The target was a YgjP-like metallopeptidase domain-containing protein from Bacteria candidate phyla.

Target sequence, possibly a single domain of the protein: MGFKENKEKALALITSRIAYFNKIYKYKYKKFAIKKQKTIWGSCSKKGNLNFNYKLIFLPTELLDYVIVHELCHLKEFNHSKKYWDLVEKAIPNYKILRKQARRFVIKSH

Starting antibody Fv, with heavy (H:) and light (L:) chains each numbered sequentially: VH: DVKLVESGGGLVKLGGSLKLSCAASGFDFEYYIMSWVRQTPEKRLELVATIYGPSDDTYHPDTMKGRFTISRDNAKNTLYLQMSSLKSEDTALYYCARVGPGYSLEFDYWGQGTTLTVSS VL: DVVMTQTPLSLPVSLGDPASISCRSSQSLLLINGNTLLHWYLQKPGQSPKLLIYKASTRASGVPDKFSGSGSGTDFTLKISRVEAEDQGVYFCSQSLTVNYTFGGGTKLEIK

Co-folded model of the target and the binder:
Amino acid sequence: MGFKENKEKALALITSRIAYFNKIYKYKYKKFAIKKQKTIWGSCSKKGNLNFNYKLIFLPTELLDYVIVHELCHLKEFNHSKKYWDLVEKAIPNYKILRKQARRFVIKSH
Amino acid sequence: DVKLVESGGGLVKLGGSLKLSCAASGFDFEYYIMSWVRQTPEKRLELVATIYGPSDDTYHPDTMKGRFTISRDNAKNTLYLQMSSLKSEDTALYYCARVGPGYSLEFDYWGQGTTLTVSS
Amino acid sequence: DVVMTQTPLSLPVSLGDPASISCRSSQSLLLINGNTLLHWYLQKPGQSPKLLIYKASTRASGVPDKFSGSGSGTDFTLKISRVEAEDQGVYFCSQSLTVNYTFGGGTKLEIK
Repeated sequence: MGFKENKEKALALITSRIAYFNKIYKYKYKKFAIKKQKTIWGSCSKKGNLNFNYKLIFLPTELLDYVIVHELCHLKEFNHSKKYWDLVEKAIPNYKILRKQARRFVIKSH
Repeated sequence: DVKLVESGGGLVKLGGSLKLSCAASGFDFEYYIMSWVRQTPEKRLELVATIYGPSDDTYHPDTMKGRFTISRDNAKNTLYLQMSSLKSEDTALYYCARVGPGYSLEFDYWGQGTTLTVSS
Repeated sequence: DVVMTQTPLSLPVSLGDPASISCRSSQSLLLINGNTLLHWYLQKPGQSPKLLIYKASTRASGVPDKFSGSGSGTDFTLKISRVEAEDQGVYFCSQSLTVNYTFGGGTKLEIK
């Protein structure tokens, strides 16, 4: 089955990886939500609400981590400035390669 | 140093209630997945409940639903287990356990446990 | 629920001999990404469980290399190359594939 079972798995995995990266960043967020979206892997609102596609659990671990860090860093820097990418680079030194790879992955329906 | 210390166990009558606590230190408690795992007198291990990060999303196995409630106070770095309608099969040593921040979600640290005895 | 079955339940071993413990799961613990969500814990007498092996074959920090895990899918083995007195206790396998973590029944290892 698709969304319901995989939502529980996504909640556990993404929570665990946010805990890992917050050893580096120590950012505060209110809550994240697991979404069933067709075209995006994650988002961060201007108010600091995080959203993650449940299909992240099917990505290679480097891409999963990249998406998580990408959205976490929006808690500090909303725009994709040099300052923002310097934050991403603290945890993901090869982010430029992973950014290109993330754009190429097709989100499949389950 | 990661440290987990459970407390609040004791002797309780059938149908009674008890709240367990787990004091956590040495890590950013509020972001970690935390669980209660119990060990029966026969030495079997069973998941009791799990709580996820600051959002307070929880999971309880079907056998625990409605009787046990996991919660956390992140300001106090404390995990809780509220137990009610206690049965004799709830007699066990109750462990607080942390889920590691990796991809495999194993329990990387366990407390020493606190004993619940349910008497008739 | 994923059922975890351990054998043997009791394992008397002579000091210095090897030991082998088997764990079987009712469904595959192998993820598409290659991770195998099978873990081993050791509970020494009077102590709480401690992580020994995770992901079927990766030793936890500080665990000596006499402990090795193997297997994939549904059949898993923990081996101890040379049993010493401090290795006594109950060994548990466990799965984290589902949010309802389940454990094997345990294997009590004793020096005979």

All structures here were modeled, and every effect on binding was predicted from them rather than measured.

## Candidate 1: L:L31Y

L:L31Y replaced a CDR-L1 leucine that had no stable contact with the target. Computed binding went up, and this candidate became the running best. The tyrosine lay against target K9, while H:Y103 lost contact with target L64. The longer aromatic side chain probably reached surface that leucine missed in this setting.

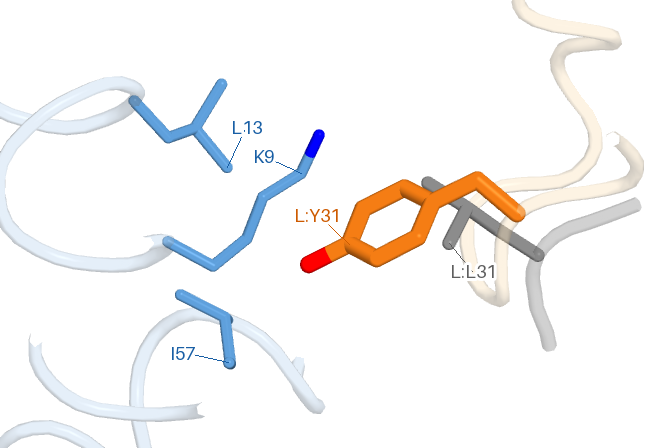
L:L31Y is shown with the old side chain in gray, the new one in orange, and target K9, L13 and I57 in blue. Here and below, any dashes link polar atoms that lie close in one sampled model; the text counts only contacts that most of the models share.

## Candidate 2: H:Y52F

H:Y52F removed the hydroxyl from a CDR-H2 tyrosine resting on the helical target residues L11 and A12. Computed binding was essentially unchanged, and the running best stayed. Phenylalanine kept the same contacts, suggesting that the hydroxyl added little on this nonpolar patch.

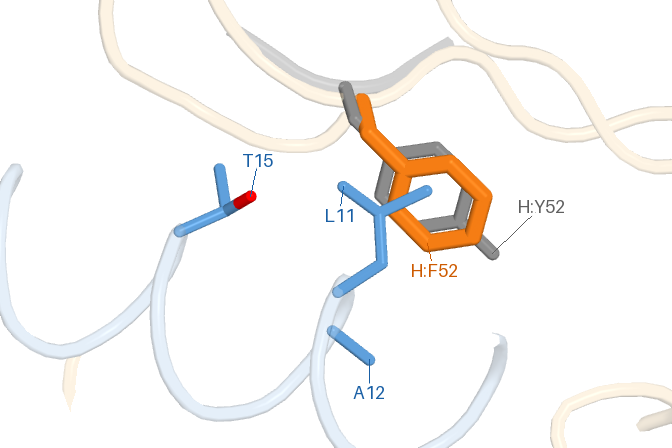
H:Y52F is shown beside target L11, A12 and T15.

## Candidate 3: H:Y31W

In CDR-H1, H:Y31W enlarged a residue that touched target A19 and Y29 and hydrogen-bonded to the backbone of target Y27. The candidate was expected to be a much weaker binder. It could not be placed reliably on the target, so its contacts were unknown. The bulkier indole may have fitted poorly in a space that suited tyrosine.

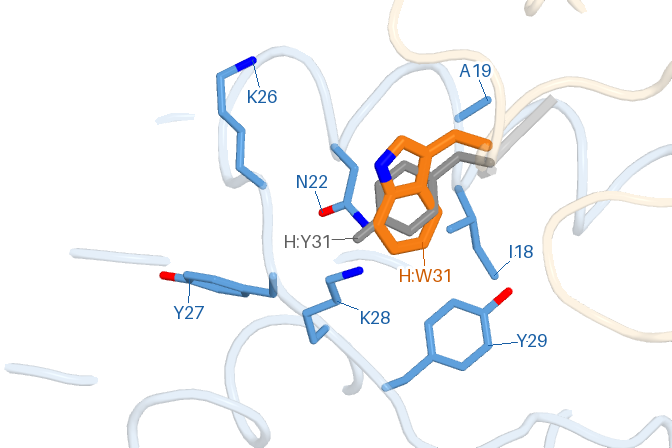
H:Y31W is shown among target residues including A19, Y27, K28 and Y29.

## Candidate 4: H:Y52L

H:Y52L exchanged the ring lying on target L11 and A12 for a branched aliphatic side chain. Computed binding went down sharply, and no trustworthy bound structure emerged. Since phenylalanine had been tolerated, the patch seemed to need a flat aromatic face as well as hydrophobicity.

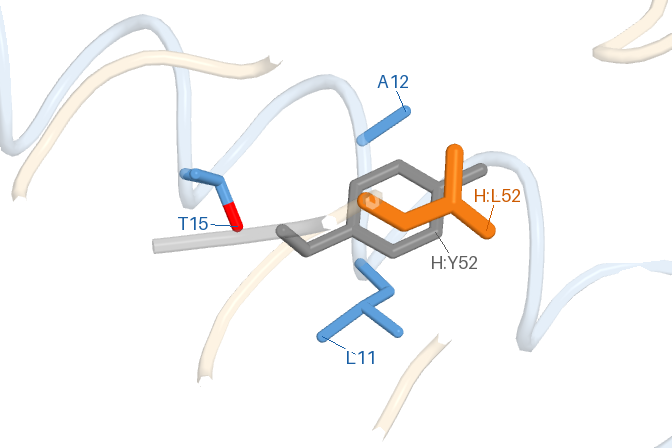
H:Y52L is shown with target L11, A12 and T15.

## Candidate 5: H:Y52N, H:P101T, L:S96G

H:Y52N replaced the ring on target L11 and A12. H:P101T changed a CDR-H3 proline that touched target A19 and Y20 and hydrogen-bonded through its backbone to target S16 and R17. L:S96G changed a CDR-L3 serine whose backbone bonded to target K9.

Computed binding went far down, leaving the binding geometry uncertain. Losing the aromatic ring was a plausible cause, although the substitutions could not be judged separately.

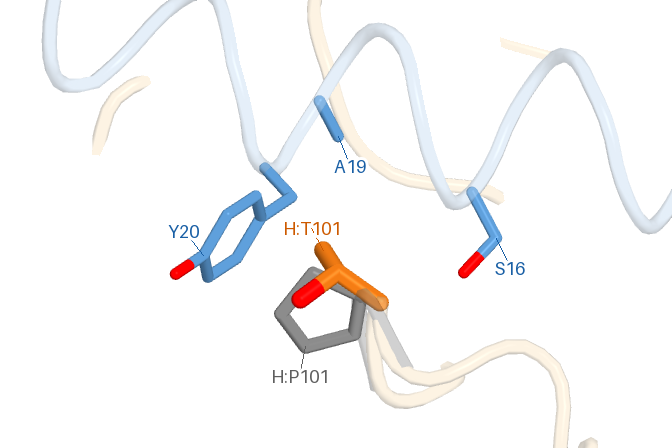
H:P101T, overlaid on the earlier design's pose, is shown with target S16, A19 and Y20.

## Candidate 6: L:S96Q

L:S96Q lengthened the residue whose backbone hydrogen-bonded to target K9. Computed binding held about level, and the substitution was not kept. Glutamine only grazed K9, while H:Y103 gained contact with target L64 and lost its hydrogen bond to target R17. The serine's bond appeared dispensable.

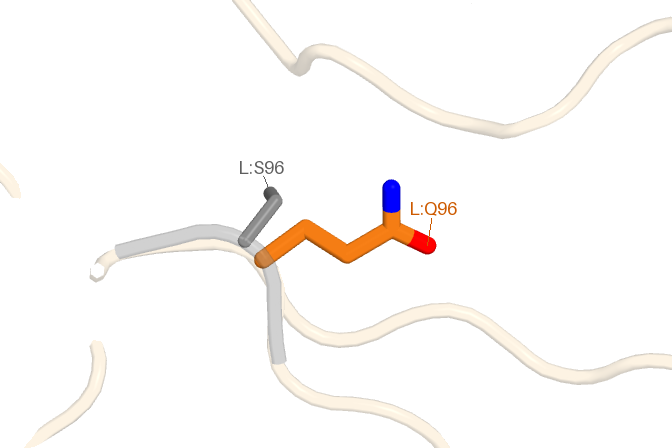
L:S96Q is shown with no target residue near enough to draw.

## Candidate 7: H:Y52T, H:G102L

H:Y52T put a small polar residue in place of the ring on target L11 and A12. H:G102L added a side chain to a CDR-H3 glycine whose backbone hydrogen-bonded to target S16. The result was expected to be a far weaker binder, and it gave no dependable complex. Ring loss, crowding against the target helix, or both could have been responsible.

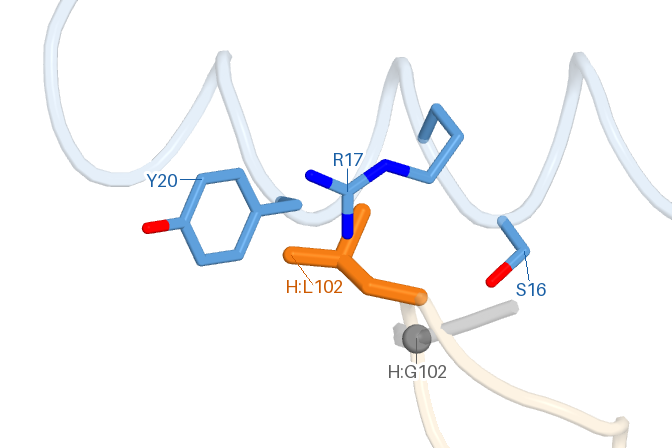
H:G102L, overlaid on the earlier design's pose, is shown with target S16, R17 and Y20.

## Candidate 8: H:E30D, H:P101L, L:V99H

H:E30D shortened a CDR-H1 glutamate salt-bridged to target K28. H:P101L replaced the proline engaging target S16, R17, A19 and Y20, and L:V99H replaced a CDR-L3 valine resting on target E8. Computed binding scarcely moved, so candidate 1 remained the running best.

Leucine kept the proline's contacts and also reached target K23, and histidine added a hydrogen bond to target E8. H:Y103 picked up target L64. However, the salt bridge disappeared, as did the contact of H:Y32 with target A19 and the hydrogen bonds from H:Y31 to target Y27 and H:Y103 to target R17. Gains and losses may have canceled.

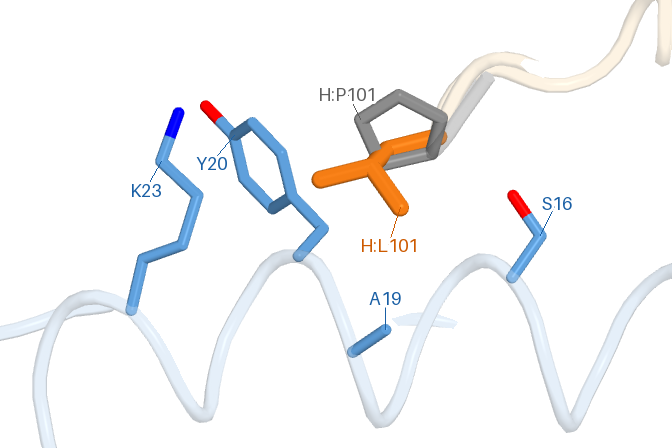
H:P101L is shown beside target S16, A19, Y20 and K23.

## Candidate 9: H:D56S, H:Y103P, L:I32L

H:D56S changed a CDR-H2 residue without lasting target contact. H:Y103P replaced a CDR-H3 tyrosine that touched target R17, T61 and D65 and hydrogen-bonded to R17 and D65. L:I32L altered a CDR-L1 residue lying against target F58. Computed binding went up, and all three substitutions entered the running best.

H:S56 stayed clear of the target, L:L32 still met F58, and H:P103 rested on R17 and T61 without the tyrosine's hydrogen bonds. L:Y31 gained a hydrogen bond to the backbone of target I57, and H:P54 reached target K30. H:Y31 traded target A19 and Y27 for K28, while H:E30 lost its salt bridge. Proline may have stiffened CDR-H3 in a favorable shape, but no single substitution could be credited.

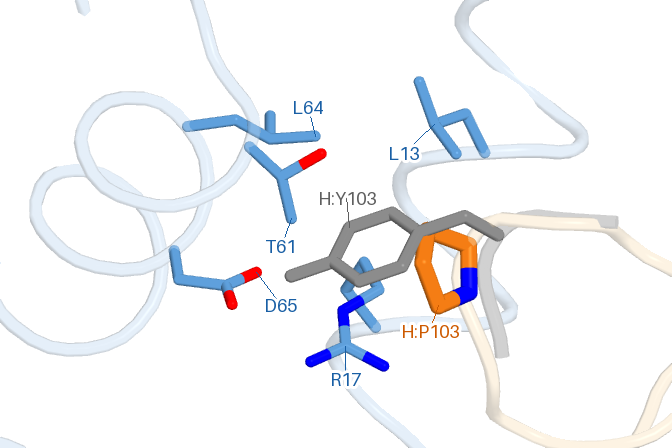
H:Y103P is shown with target L13, R17, T61, L64 and D65.

## Candidate 10: H:Y31T, H:D57E, L:Y31N

H:Y31T removed the ring contacting target K28 and Y29, and H:D57E lengthened a CDR-H2 residue on target L11. L:Y31N replaced the tyrosine that touched target K9 and I57 and bonded to the I57 backbone. Computed binding went down steeply. No reliable arrangement was found, and this candidate alone could not show which change mattered.

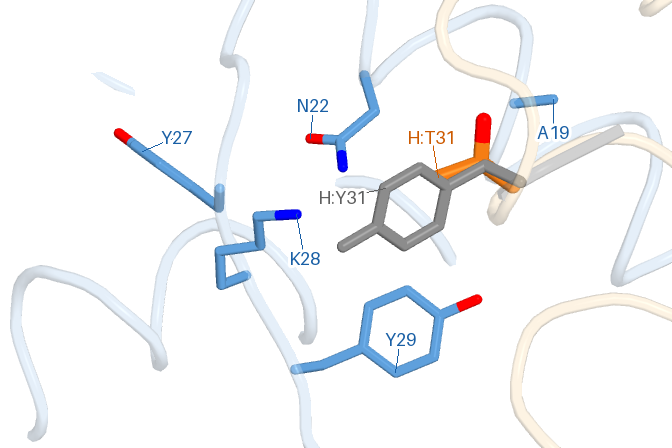
H:Y31T is shown with target A19, N22, Y27, K28 and Y29.

## Candidate 11: H:Y31T

H:Y31T was then made alone, again removing the ring from target K28 and Y29. This too was expected to be a much weaker binder, with no convincing placement. The substitution was therefore sufficient for a large predicted loss. With tryptophan also disfavored, the site seemed to require something close to tyrosine's size and shape.

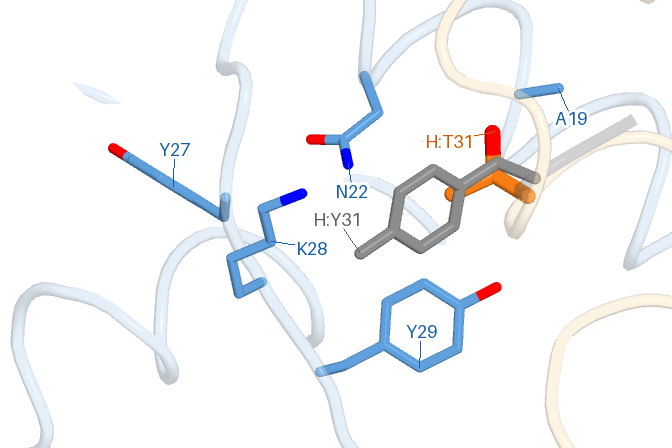
The lone H:Y31T substitution is shown near target A19, N22, Y27, K28 and Y29.

## Candidate 12: H:P103N, L:L37R

H:P103N replaced the proline on target R17 and T61, while L:L37R changed a CDR-L1 leucine that brushed target K9. Computed binding went far down, and the contacts could not be established. A looser CDR-H3 or repulsion between the new arginine and target K9 might have contributed.

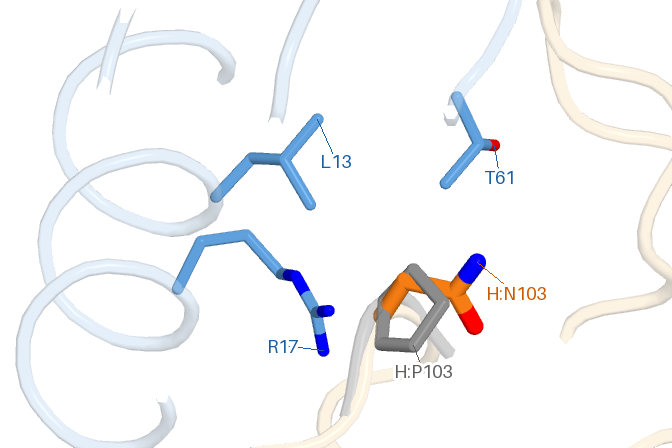
H:P103N is shown beside target L13, R17 and T61.

## Candidate 13: H:M34I, L:Y31L

H:M34I changed a CDR-H1 residue with no persistent target contact. L:Y31L restored the original leucine in place of the tyrosine engaging target K9 and I57. The candidate was expected to be a stronger binder and became the running best, carrying both substitutions.

The contacts did not explain the gain: H:I34 stayed off the target, L:L31 only skimmed K9 and I57, and H:P101 lost target A19. Isoleucine might have improved the packing beneath CDR-H1, but it was never tested alone.

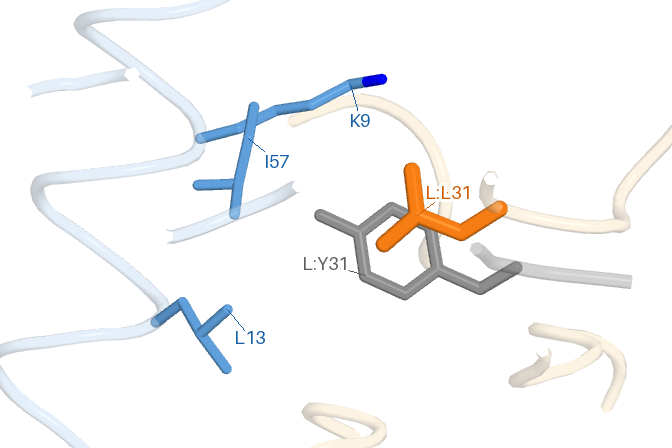
L:Y31L is shown with target K9, L13 and I57.

## Candidate 14: H:I33T, H:Y59N, H:G102K

H:I33T changed a CDR-H1 isoleucine seated on target A12 and T15, and H:Y59N changed a CDR-H2 tyrosine in faint contact with target E8. H:G102K replaced the glycine whose backbone bonded to target S16. Computed binding went down by a large margin.

Threonine kept only a light touch on T15, and asparagine had no stable contact. Lysine grazed target S16 and R17 without the backbone bond, and L:N35 lost its hydrogen bond to target T61. Reduced nonpolar packing and a bulky positive side chain near R17 were both possible causes.

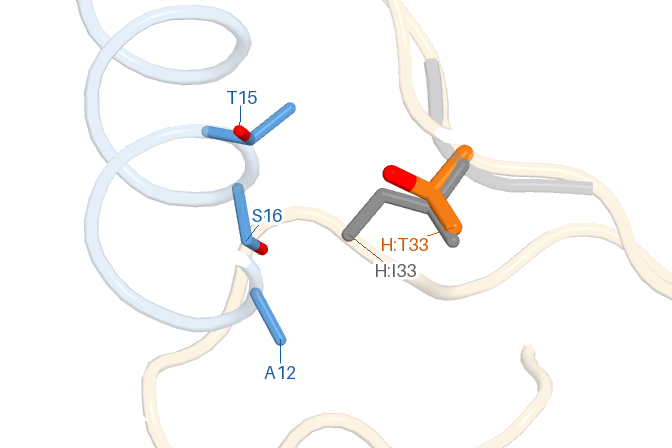
H:I33T is shown beside target A12, T15 and S16.

## Candidate 15: H:Y32I

H:Y32I replaced the CDR-H1 tyrosine lying against target A19. Computed binding went down, and the running best stayed. Isoleucine hardly reached A19, although H:I33 gained contact with target S16. The shorter, branched side chain probably covered the alanine less well than the ring had.

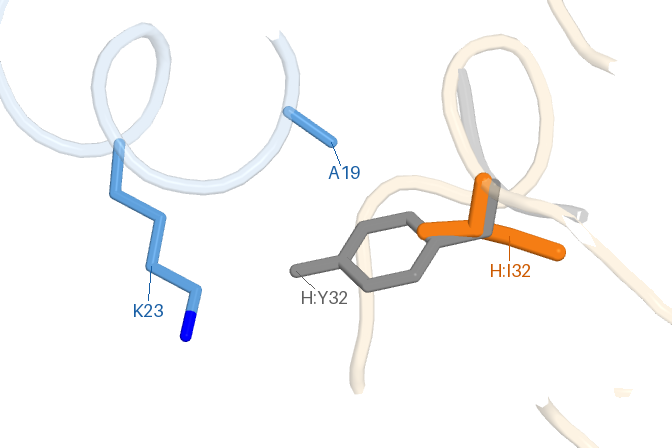
H:Y32I is shown with target A19 and K23.

## Candidate 16: H:P103Q

H:P103Q put a flexible polar residue in place of the proline on target R17 and T61. This candidate was expected to be a far weaker binder. Glutamine touched the same residues, but the hydrogen bond from L:N35 to target T61 was lost. Since tyrosine and proline had both served here, a ring or a constrained backbone may have helped organize this corner of the interface.

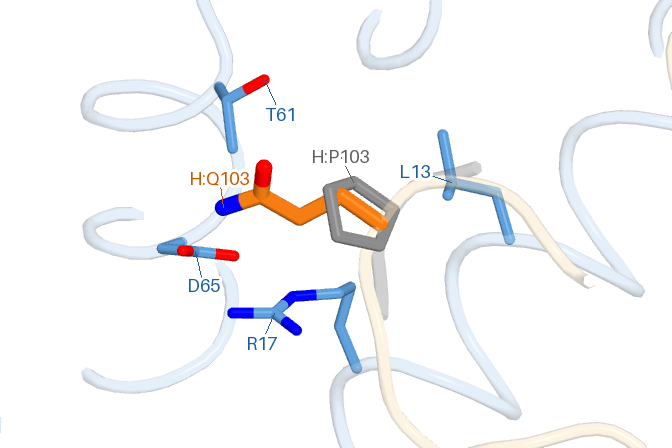
H:P103Q is shown near target L13, R17, T61 and D65.

## What the predictions favored

The overall best was candidate 13, which differed from the start by H:M34I, H:D56S, H:Y103P and L:I32L. It was expected to be a much stronger binder than the starting antibody, with a moderately confident modeled interface.

Final sequence: VH: DVKLVESGGGLVKLGGSLKLSCAASGFDFEYYIISWVRQTPEKRLELVATIYGPSSDTYHPDTMKGRFTISRDNAKNTLYLQMSSLKSEDTALYYCARVGPGPSLEFDYWGQGTTLTVSS VL: DVVMTQTPLSLPVSLGDPASISCRSSQSLLLLNGNTLLHWYLQKPGQSPKLLIYKASTRASGVPDKFSGSGSGTDFTLKISRVEAEDQGVYFCSQSLTVNYTFGGGTKLEIK

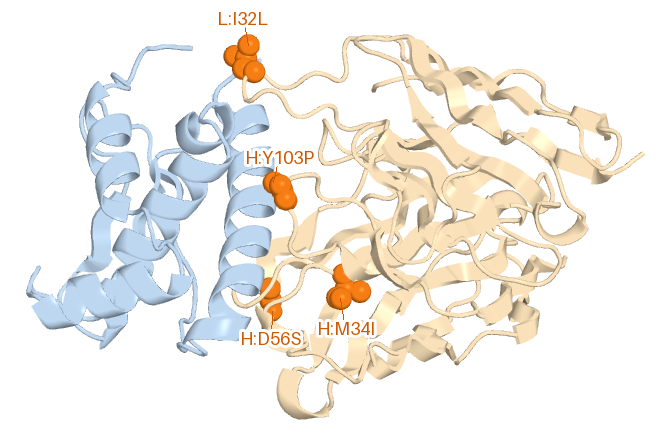
The final complex is shown with the target in pale blue, the binder in pale orange, and side chains that differ from the start as orange spheres.

The predictions favored close, largely nonpolar coverage of the target helix from E8 to Y20. This meant an aromatic ring, tyrosine or phenylalanine, at H:52 over target L11 and A12, with tyrosines at H:32 on target A19 and at H:31 on the nearby target loop at Y29. Aliphatic H:I33 and H:L105 covered target A12, L13 and T15, while the backbone from H:G100 to H:G102 hydrogen-bonded to target S16 and R17. Alongside them, the best design placed proline at H:103 against target R17 and T61, L:L32 and L:N33 on target F58, and L:N35 in a hydrogen bond with target T61.

The salt bridge from H:E30 and the tyrosine at L:31 were not required, and L:96 tolerated glutamine. The predictions argued against losing the ring at H:52 or H:32, against tryptophan or threonine at H:31, and against glutamine at H:103. Bulky residues at H:102 and asparagine at H:103 also looked best avoided, although they were tried only alongside other substitutions.